User: A tryptophan sits on a helix at the site I want to bind, in a nucleotidyltransferase domain-containing protein from Chloroflexota.

The target is: MLQQQTRREKHMKWLRHSLTRTSPILEDRLSRAKKTAHQVARLLKENYDVNRVRLFGSLLHPDQFHADSDVDLAVEGLTMANYWDALADVLFFDSEFIIDLVDPETCPSAIWDIVEREGVDL

My starting 69-residue minibinder is: SAKEIYEFFMDVAERVYKKHGIPEEDYEEMKEEARDIYEEYKETGDEKKLMRELKKLYFKYVLKAKARQ

This is the structural model for those sequences.
């Protein structure tokens, strides 16, 4: 347990260092993408009373983050009646980023496994 | 139900069309594709596939709308 937590802490430090070394422009874009993710999570929680919103995908992996990278969000607790309205609000959210929204009912299991393994609560 | 999923989709898609000034030809194409997806559902009964395919279509349609802005 302590040894695993120390490795995770070391990994997170390496990740932050790698982001700083790769590109100032890309680092700034990554920061803006994460801010956008938090804003969209708040929209979903406030307007649609969702249970949980997590960030996953390339924003968590700086070696995978590119100028064209989507903001990948996972949501739990959307009702079917609200689903398309919520998706429209998210997709039309005023930002430079394309936001991809997944949910446990329709998401391929391989993708949802990634969300469960690596997703970060917002 | 699957019918409710489809009806909600079509209602919101129409509101997106009107709000964002999407070309009529793109909107008509989207409606045809959505109808085809729903007809396939009626043959298979696969509600999860219906939702996945409508989501892909919706994403494609909305991205076209954003690109025109």
């Amino acid at each position: 347990m302590l040894q695993q937590q120390t490795r995770r802490e070391k990994h997170m430090k390496w990740l932050r260092h790698s982001l700083t070394r790769t590109s100032p422009i890309l680092e700034d874009r990554l920061s803006r993408a994460k801010k956008t993710a938090h804003q969209v999570a708040r929209l979903l929680k406030e307007n649609y009373d969702v249970n949980r919103v997590r960030l996953f995908g390339s924003l968590l992996h700086p070696d995978q983050f590119h100028a064209d990278s989507d903001v990948d969000l996972a949501v739990e607790g959307l009702t079917m009646a609200n689903y398309w309205d919520a998706l429209a609000d998210v997709l039309f959210f005023d930002s430079e980023f394309i936001i991809d929204l997944v949910d446990p009912e329709t998401c391929p299991s391989a993708i949802w496994d990634i969300v469960e393994r690596e997703g970060v609560d917002l | 139900s699957a019918k409710e999923i489809y009806e909600f989709f079509m209602d919101v898609a129409e509101r997106v069309y009107k709000k964002h000034g999407i070309p009529e030809e793109d909107y008509e194409e989207m409606k045809e594709e959505a109808r085809d997806i729903y007809e396939e559902y009626k043959e298979t009964g696969d509600e999860k596939k219906l939702m996945r395919e409508l989501k892909k279509l919706y994403f494609k349609y909305v991205l076209k709308a954003k690109a025109r802005q």

How do they meet?

Advisor: Every structure and binding outcome here comes from computation, not experiment. That tryptophan, target Trp84, touches binder Phe9 and Val12 on helix 1, and Met51, Leu54, Lys55 and Tyr58 on helix 3. Target Leu91 and Phe92 extend the nonpolar surface. Residues numbered 70 and above are the target's.

User: If we swap in p.Leu63Phe, does the binder hold on differently?

Advisor: Yes, its predicted hold is far weaker. Leu63, on helix 3, has no steady target contact, yet with phenylalanine the binder cannot be placed reliably. The contacts don't explain why.

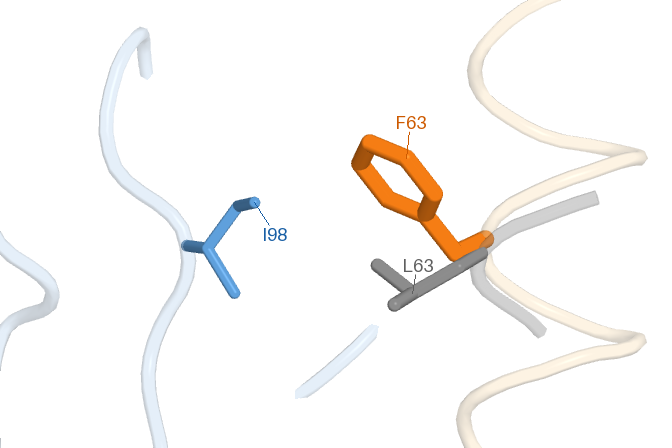
Replacement p.Leu63Phe near target Ile98, with the old side chain gray, the new one orange and the target blue. Only one of the repeated predictions is pictured each time, with dashes for its possible hydrogen bonds; only those that persist from model to model count as bonds in the text.

User: Does p.Phe8Asn favour binding or disfavour it?

Advisor: It favours predicted binding and becomes the current lead. On helix 1, Phe8 rests against target Met80 and Ala81, whereas Asn8 hydrogen-bonds to the Met80 backbone and touches Trp84. A smaller, polar group may suit this edge.

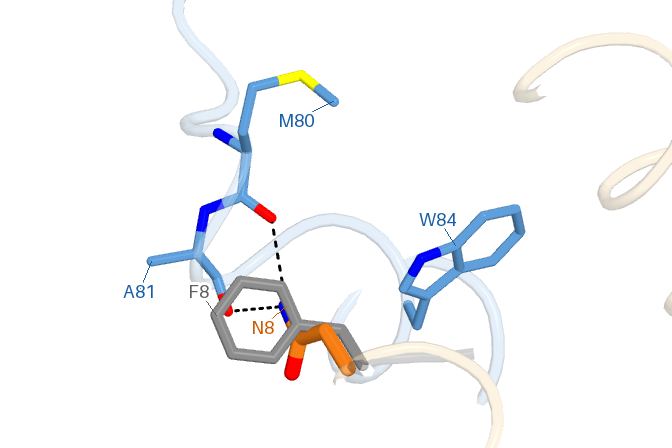
Replacement p.Phe8Asn with target Met80, Ala81 and Trp84.

User: Does p.Tyr58Phe lose or gain affinity against the current lead?

Advisor: It gains a great deal of predicted affinity and is carried forward. This helix 3 ring keeps target Leu87 and Ala88 and trades Trp84 for Leu91, while Asn8 loses its contacts. Shedding the hydroxyl probably suits such a nonpolar patch.

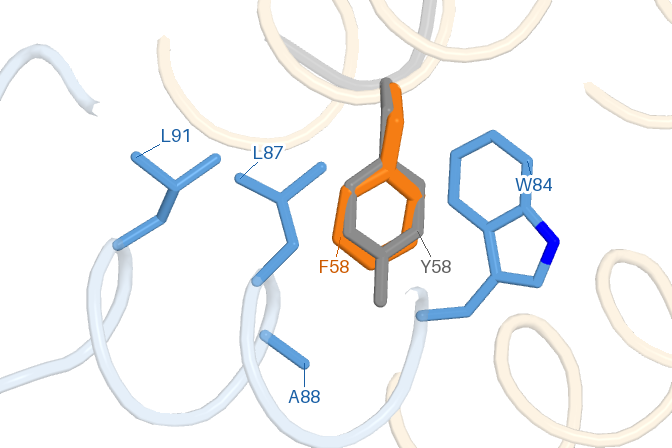
Replacement p.Tyr58Phe with target Trp84, Leu87, Ala88 and Leu91.

User: Should I prioritize p.Val12Tyr?

Advisor: No, expected binding falls sharply. Tyr12 keeps valine's contacts with target Trp84 and Asp85, adding Ala88 and a hydrogen bond to the Trp84 backbone. But binder Ile5 leaves Met80, and Lys48 loses its salt bridge to Glu105, so the bulk may shift the binder.

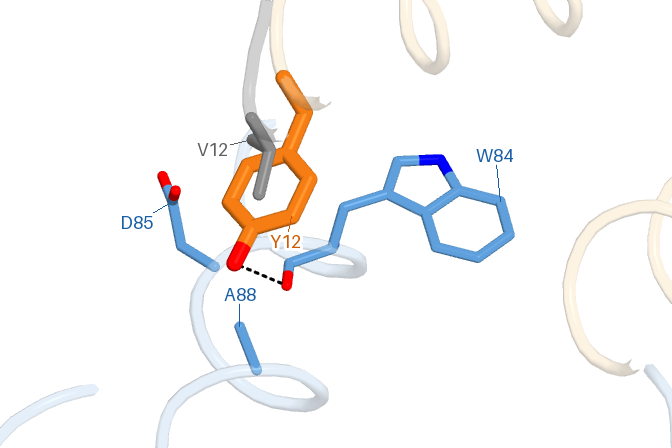
Replacement p.Val12Tyr with target Trp84, Asp85 and Ala88.

User: Does p.Ile22Leu improve affinity?

Advisor: No, predicted affinity drops. Either side chain only grazes target Phe92 from a binder loop, leaving the cause unclear.

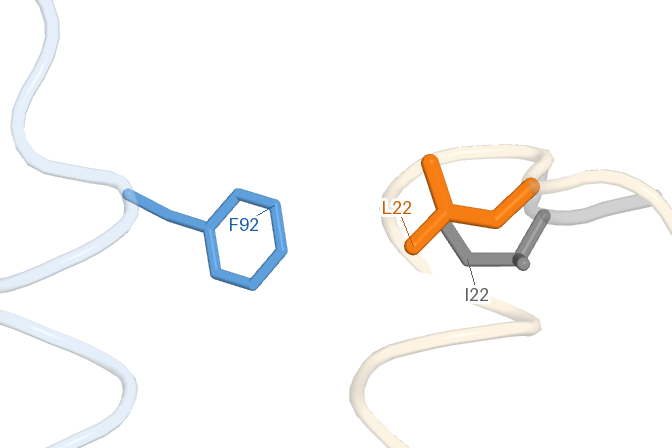
Replacement p.Ile22Leu near target Phe92.

User: Does p.Phe9Met weaken or strengthen binding?

Advisor: Neither; modelled binding is about steady, and the current lead stays. Both side chains lie against target Trp84, suggesting a ring is optional here.

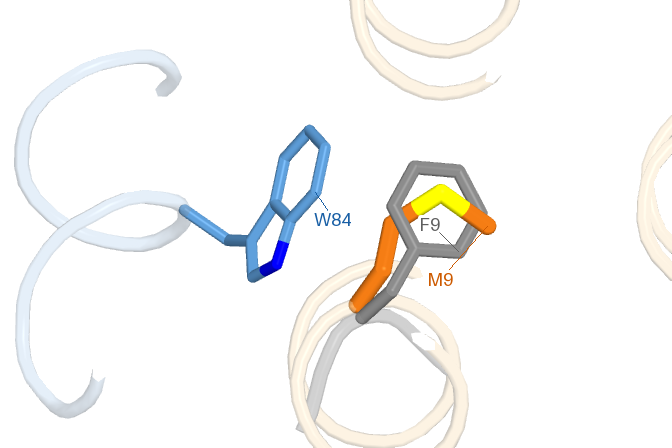
Replacement p.Phe9Met beside target Trp84.

User: Does swapping in p.Phe9Trp/p.Arg15Ser/p.Arg52Lys/p.Lys55Ala change the hold?

Advisor: Yes, this candidate's predicted hold is much weaker. Trp9 still meets target Trp84, but Ser15 loses the salt bridge to Asp85, and Lys52 touches Thr106 without arginine's backbone hydrogen bond. Ala55 keeps Trp84 but gives up Leu87, a hydrogen bond to the Leu101 backbone and a salt bridge to Asp103. The polar losses may add up.

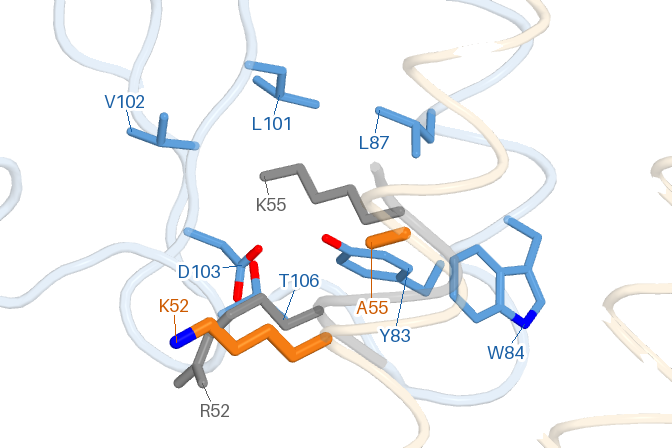
Replacements p.Lys55Ala/p.Arg52Lys with target Trp84, Leu101, Asp103 and Thr106.

User: Is binding favoured or disfavoured by p.Val16Met/p.Arg52Leu/p.Lys55Gln/p.Phe58Arg?

Advisor: Strongly disfavoured in the prediction, with no dependable arrangement. In the current lead, these positions meet target Phe92, Thr106, Leu101 and Leu87, respectively, among others. Charge at the nonpolar seat of Phe58 is one possible cause.

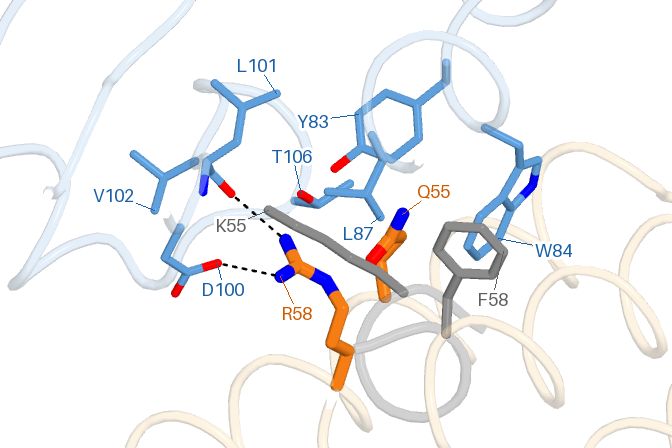
Replacements p.Lys55Gln/p.Phe58Arg with target Trp84, Leu87 and Leu101.

User: Does p.His20Val/p.Leu54Asn/p.Lys55Leu/p.Val62Trp gain or lose affinity?

Advisor: It loses much predicted affinity, and its placement is uncertain. Binder His20 and Val62 normally cover target Phe92, while Leu54 and Lys55 flank Trp84. Disturbing both aromatic sites together may be too much.

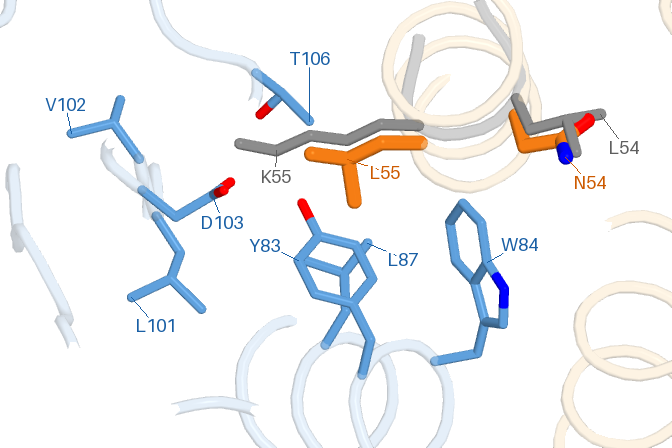
Replacements p.Lys55Leu/p.Leu54Asn, overlaid on the earlier pose, with target Trp84, Leu87 and Leu101.

User: Does p.Arg15His/p.Lys48Arg/p.Met51Phe/p.Phe58His deserve priority?

Advisor: No, computed binding falls steeply. Salt bridges to target Asp85 and Glu105 vanish, although Arg48 bonds to the Glu105 backbone. Phe51 trades Met80 for Thr106, and His58 bonds to the Trp84 backbone but leaves Ala88 and Leu91. The new hydrogen bonds apparently cannot compensate.

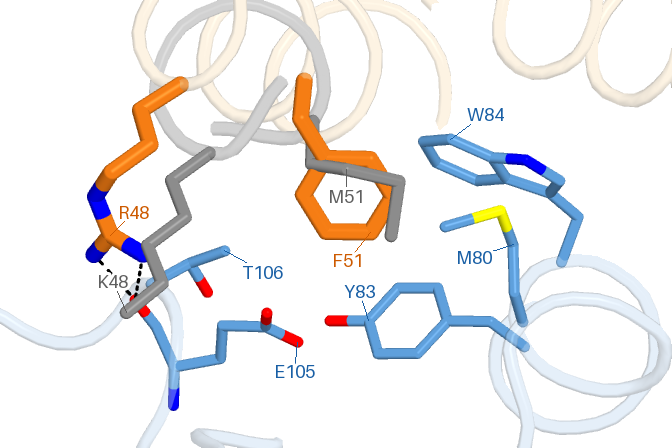
Replacements p.Met51Phe/p.Lys48Arg with target Met80, Trp84, Glu105 and Thr106.

User: Does affinity improve with p.Phe9Met/p.Asp36Ala/p.Phe59Arg/p.Tyr61Trp?

Advisor: Yes, predicted affinity improves, and this candidate becomes the current lead. On helix 3, Phe59 touches only target Leu91. Arg59 keeps that contact, forms salt bridges with Asp70 and Asp100, and hydrogen-bonds to the Ile99 backbone. Met9 stays on Trp84, while positions 36 and 61 have no steady target contact before or after. Arginine reaching the acidic pair is a plausible explanation, though no candidate isolates it.

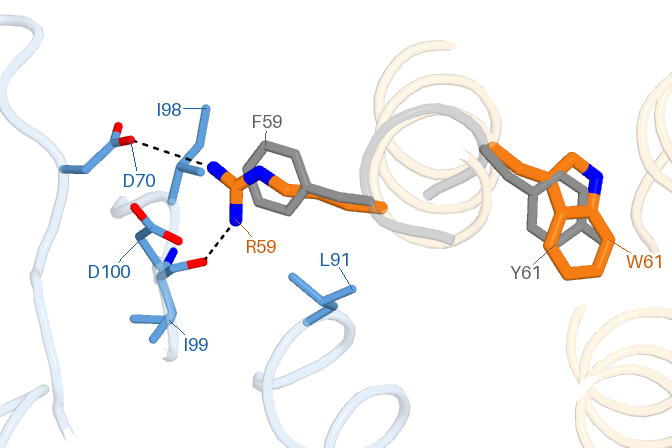
Replacements p.Phe59Arg/p.Tyr61Trp with target Asp70, Leu91, Ile99 and Asp100.

User: With p.Arg15Val/p.His20Phe/p.Phe58Ile/p.Lys66Tyr, does the binder hold on differently?

Advisor: Yes, its modelled hold is far weaker, and no trustworthy complex emerges. The replaced residues supply the bridge to target Asp85, cover for Phe92 and the ring against Leu87, so several losses could contribute.

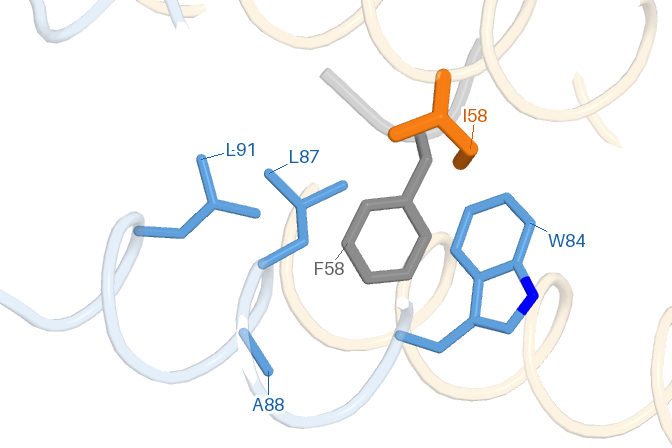
Replacement p.Phe58Ile with target Trp84, Leu87, Ala88 and Leu91.

User: Does p.Met51Arg/p.Lys55Glu/p.Phe58Leu/p.Arg59Phe favour binding or disfavour it?

Advisor: It heavily disfavours predicted binding. Arg51 reaches target Asp103 but abandons Met80, Tyr83 and Trp84. Glu55 bonds to Tyr83 instead of the Leu101 backbone, Leu58 loses Ala88, and Phe59 forfeits the bridges to Asp70 and Asp100. Poorer packing and charge matching may both matter.

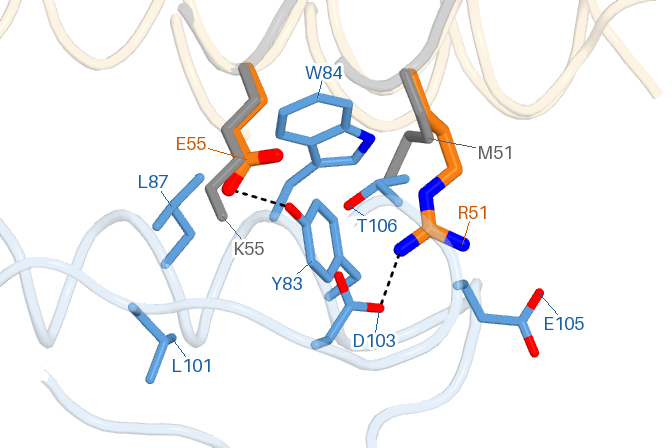
Replacements p.Lys55Glu/p.Met51Arg with target Tyr83, Trp84, Leu101 and Asp103.

User: Does p.Arg52Gln lose or gain affinity?

Advisor: Neither appreciably, by prediction, so Arg52 stays. Both residues touch target Thr106 and hydrogen-bond to its backbone, suggesting this helix 3 position needs no charge.

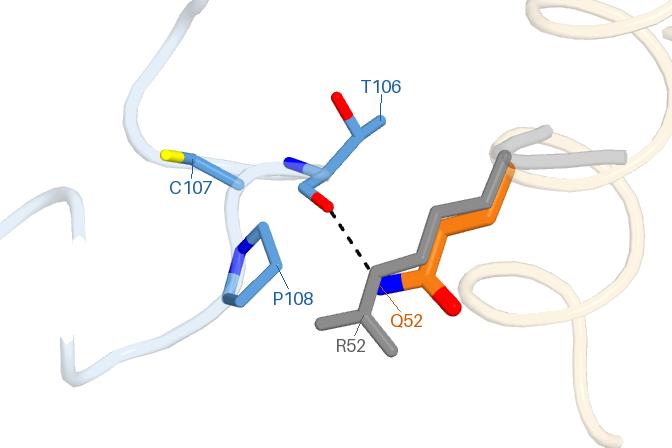
Replacement p.Arg52Gln with target Thr106, Cys107 and Pro108.

User: Should I prioritize p.Ile5Asp/p.Met51Lys/p.Phe58Ser/p.Lys66Glu?

Advisor: No, expected binding is far poorer, with no reliable docking. Binder Ile5, Met51 and Phe58 all adjoin target Trp84, and Lys66 bonds to the Leu91 backbone. Polar replacements around the tryptophan probably fit poorly.

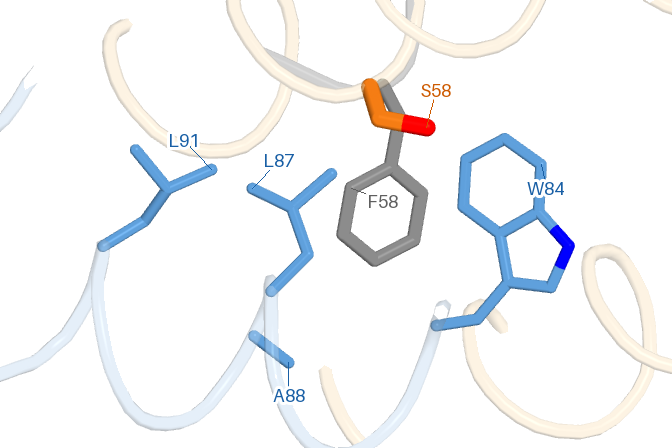
Replacement p.Phe58Ser, overlaid on the earlier pose, with target Trp84, Leu87 and Ala88.

User: Does p.Met51Phe/p.Arg52Gln/p.Phe58Lys/p.Arg59Met improve affinity?

Advisor: No, computed affinity drops greatly, and the binder's position is unresolved. Gln52 is tolerated alone, so suspicion falls on the others: a bulkier residue by target Tyr83, a charge facing Leu87, and no cation for Asp70 and Asp100.

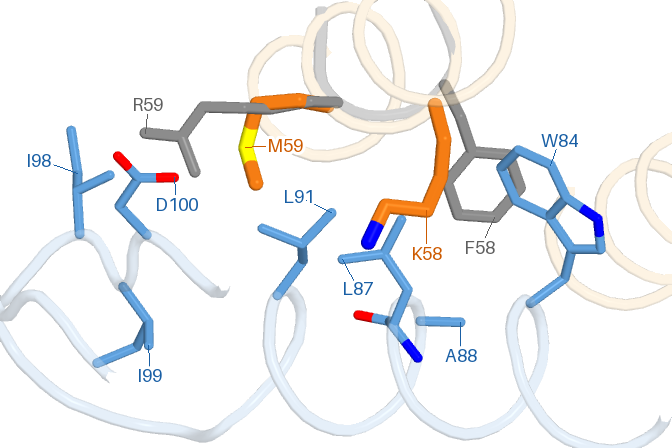
Replacements p.Arg59Met/p.Phe58Lys, overlaid on the earlier pose, with target Leu87, Leu91 and Asp100.

User: Does p.Met9Phe/p.Val12Ile/p.Arg15Gln/p.Phe58Tyr weaken or strengthen binding?

Advisor: It greatly weakens predicted binding. Phe9 and Ile12 preserve their positions' contacts, and Tyr58 adds a hydrogen bond to the target's Trp84 backbone, but Gln15 loses the Asp85 salt bridge. That loss and the restored hydroxyl are both plausible causes.

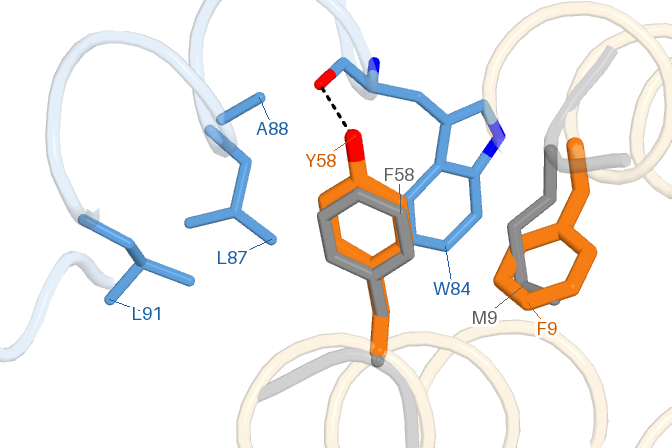
Replacements p.Phe58Tyr/p.Met9Phe with target Trp84, Leu87, Ala88 and Leu91.

User: Which design comes out best?

Advisor: The one carrying p.Phe8Asn/p.Phe9Met/p.Asp36Ala/p.Tyr58Phe/p.Phe59Arg/p.Tyr61Trp. It is predicted to bind far better than the start, with a confidently modelled interface.

Its sequence is: SAKEIYENMMDVAERVYKKHGIPEEDYEEMKEEARAIYEEYKETGDEKKLMRELKKLFRKWVLKAKARQ

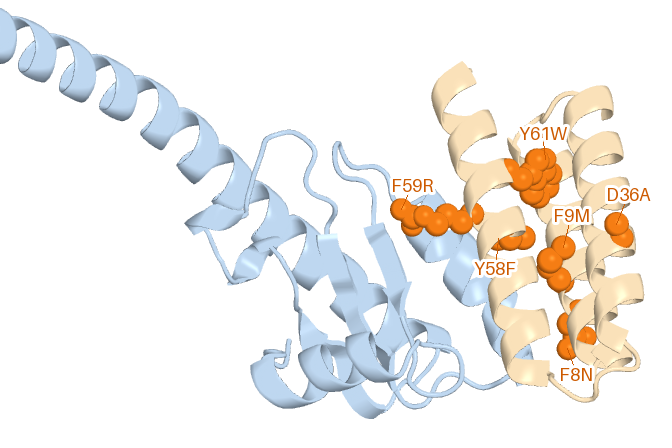
The whole complex, with the target pale blue, the binder pale orange and the changed side chains as orange spheres.

User: What does this target want from a binder?

Advisor: The predictions favour nonpolar packing around target Trp84, from binder Val12, Met51, Leu54 and either methionine or phenylalanine at 9. The clearest preference is phenylalanine over tyrosine at 58, against target Leu87 and Ala88. Binder Val16, His20, Val62 and Lys66 cover target Phe92.

Around that core, they favour long, positive side chains: Arg15 for target Asp85, Lys55 for the Leu101 backbone, and Arg59 for Asp70 and Asp100, though this evidence comes from combined replacements. Binder position 8 prefers asparagine to phenylalanine, and 52 accepts arginine or glutamine.

They argue against tyrosine at 12, leucine at 22, phenylalanine at 63, and combinations that make 58 polar or strip away the salt bridges. An extra hydrogen bond does not by itself mean better predicted binding.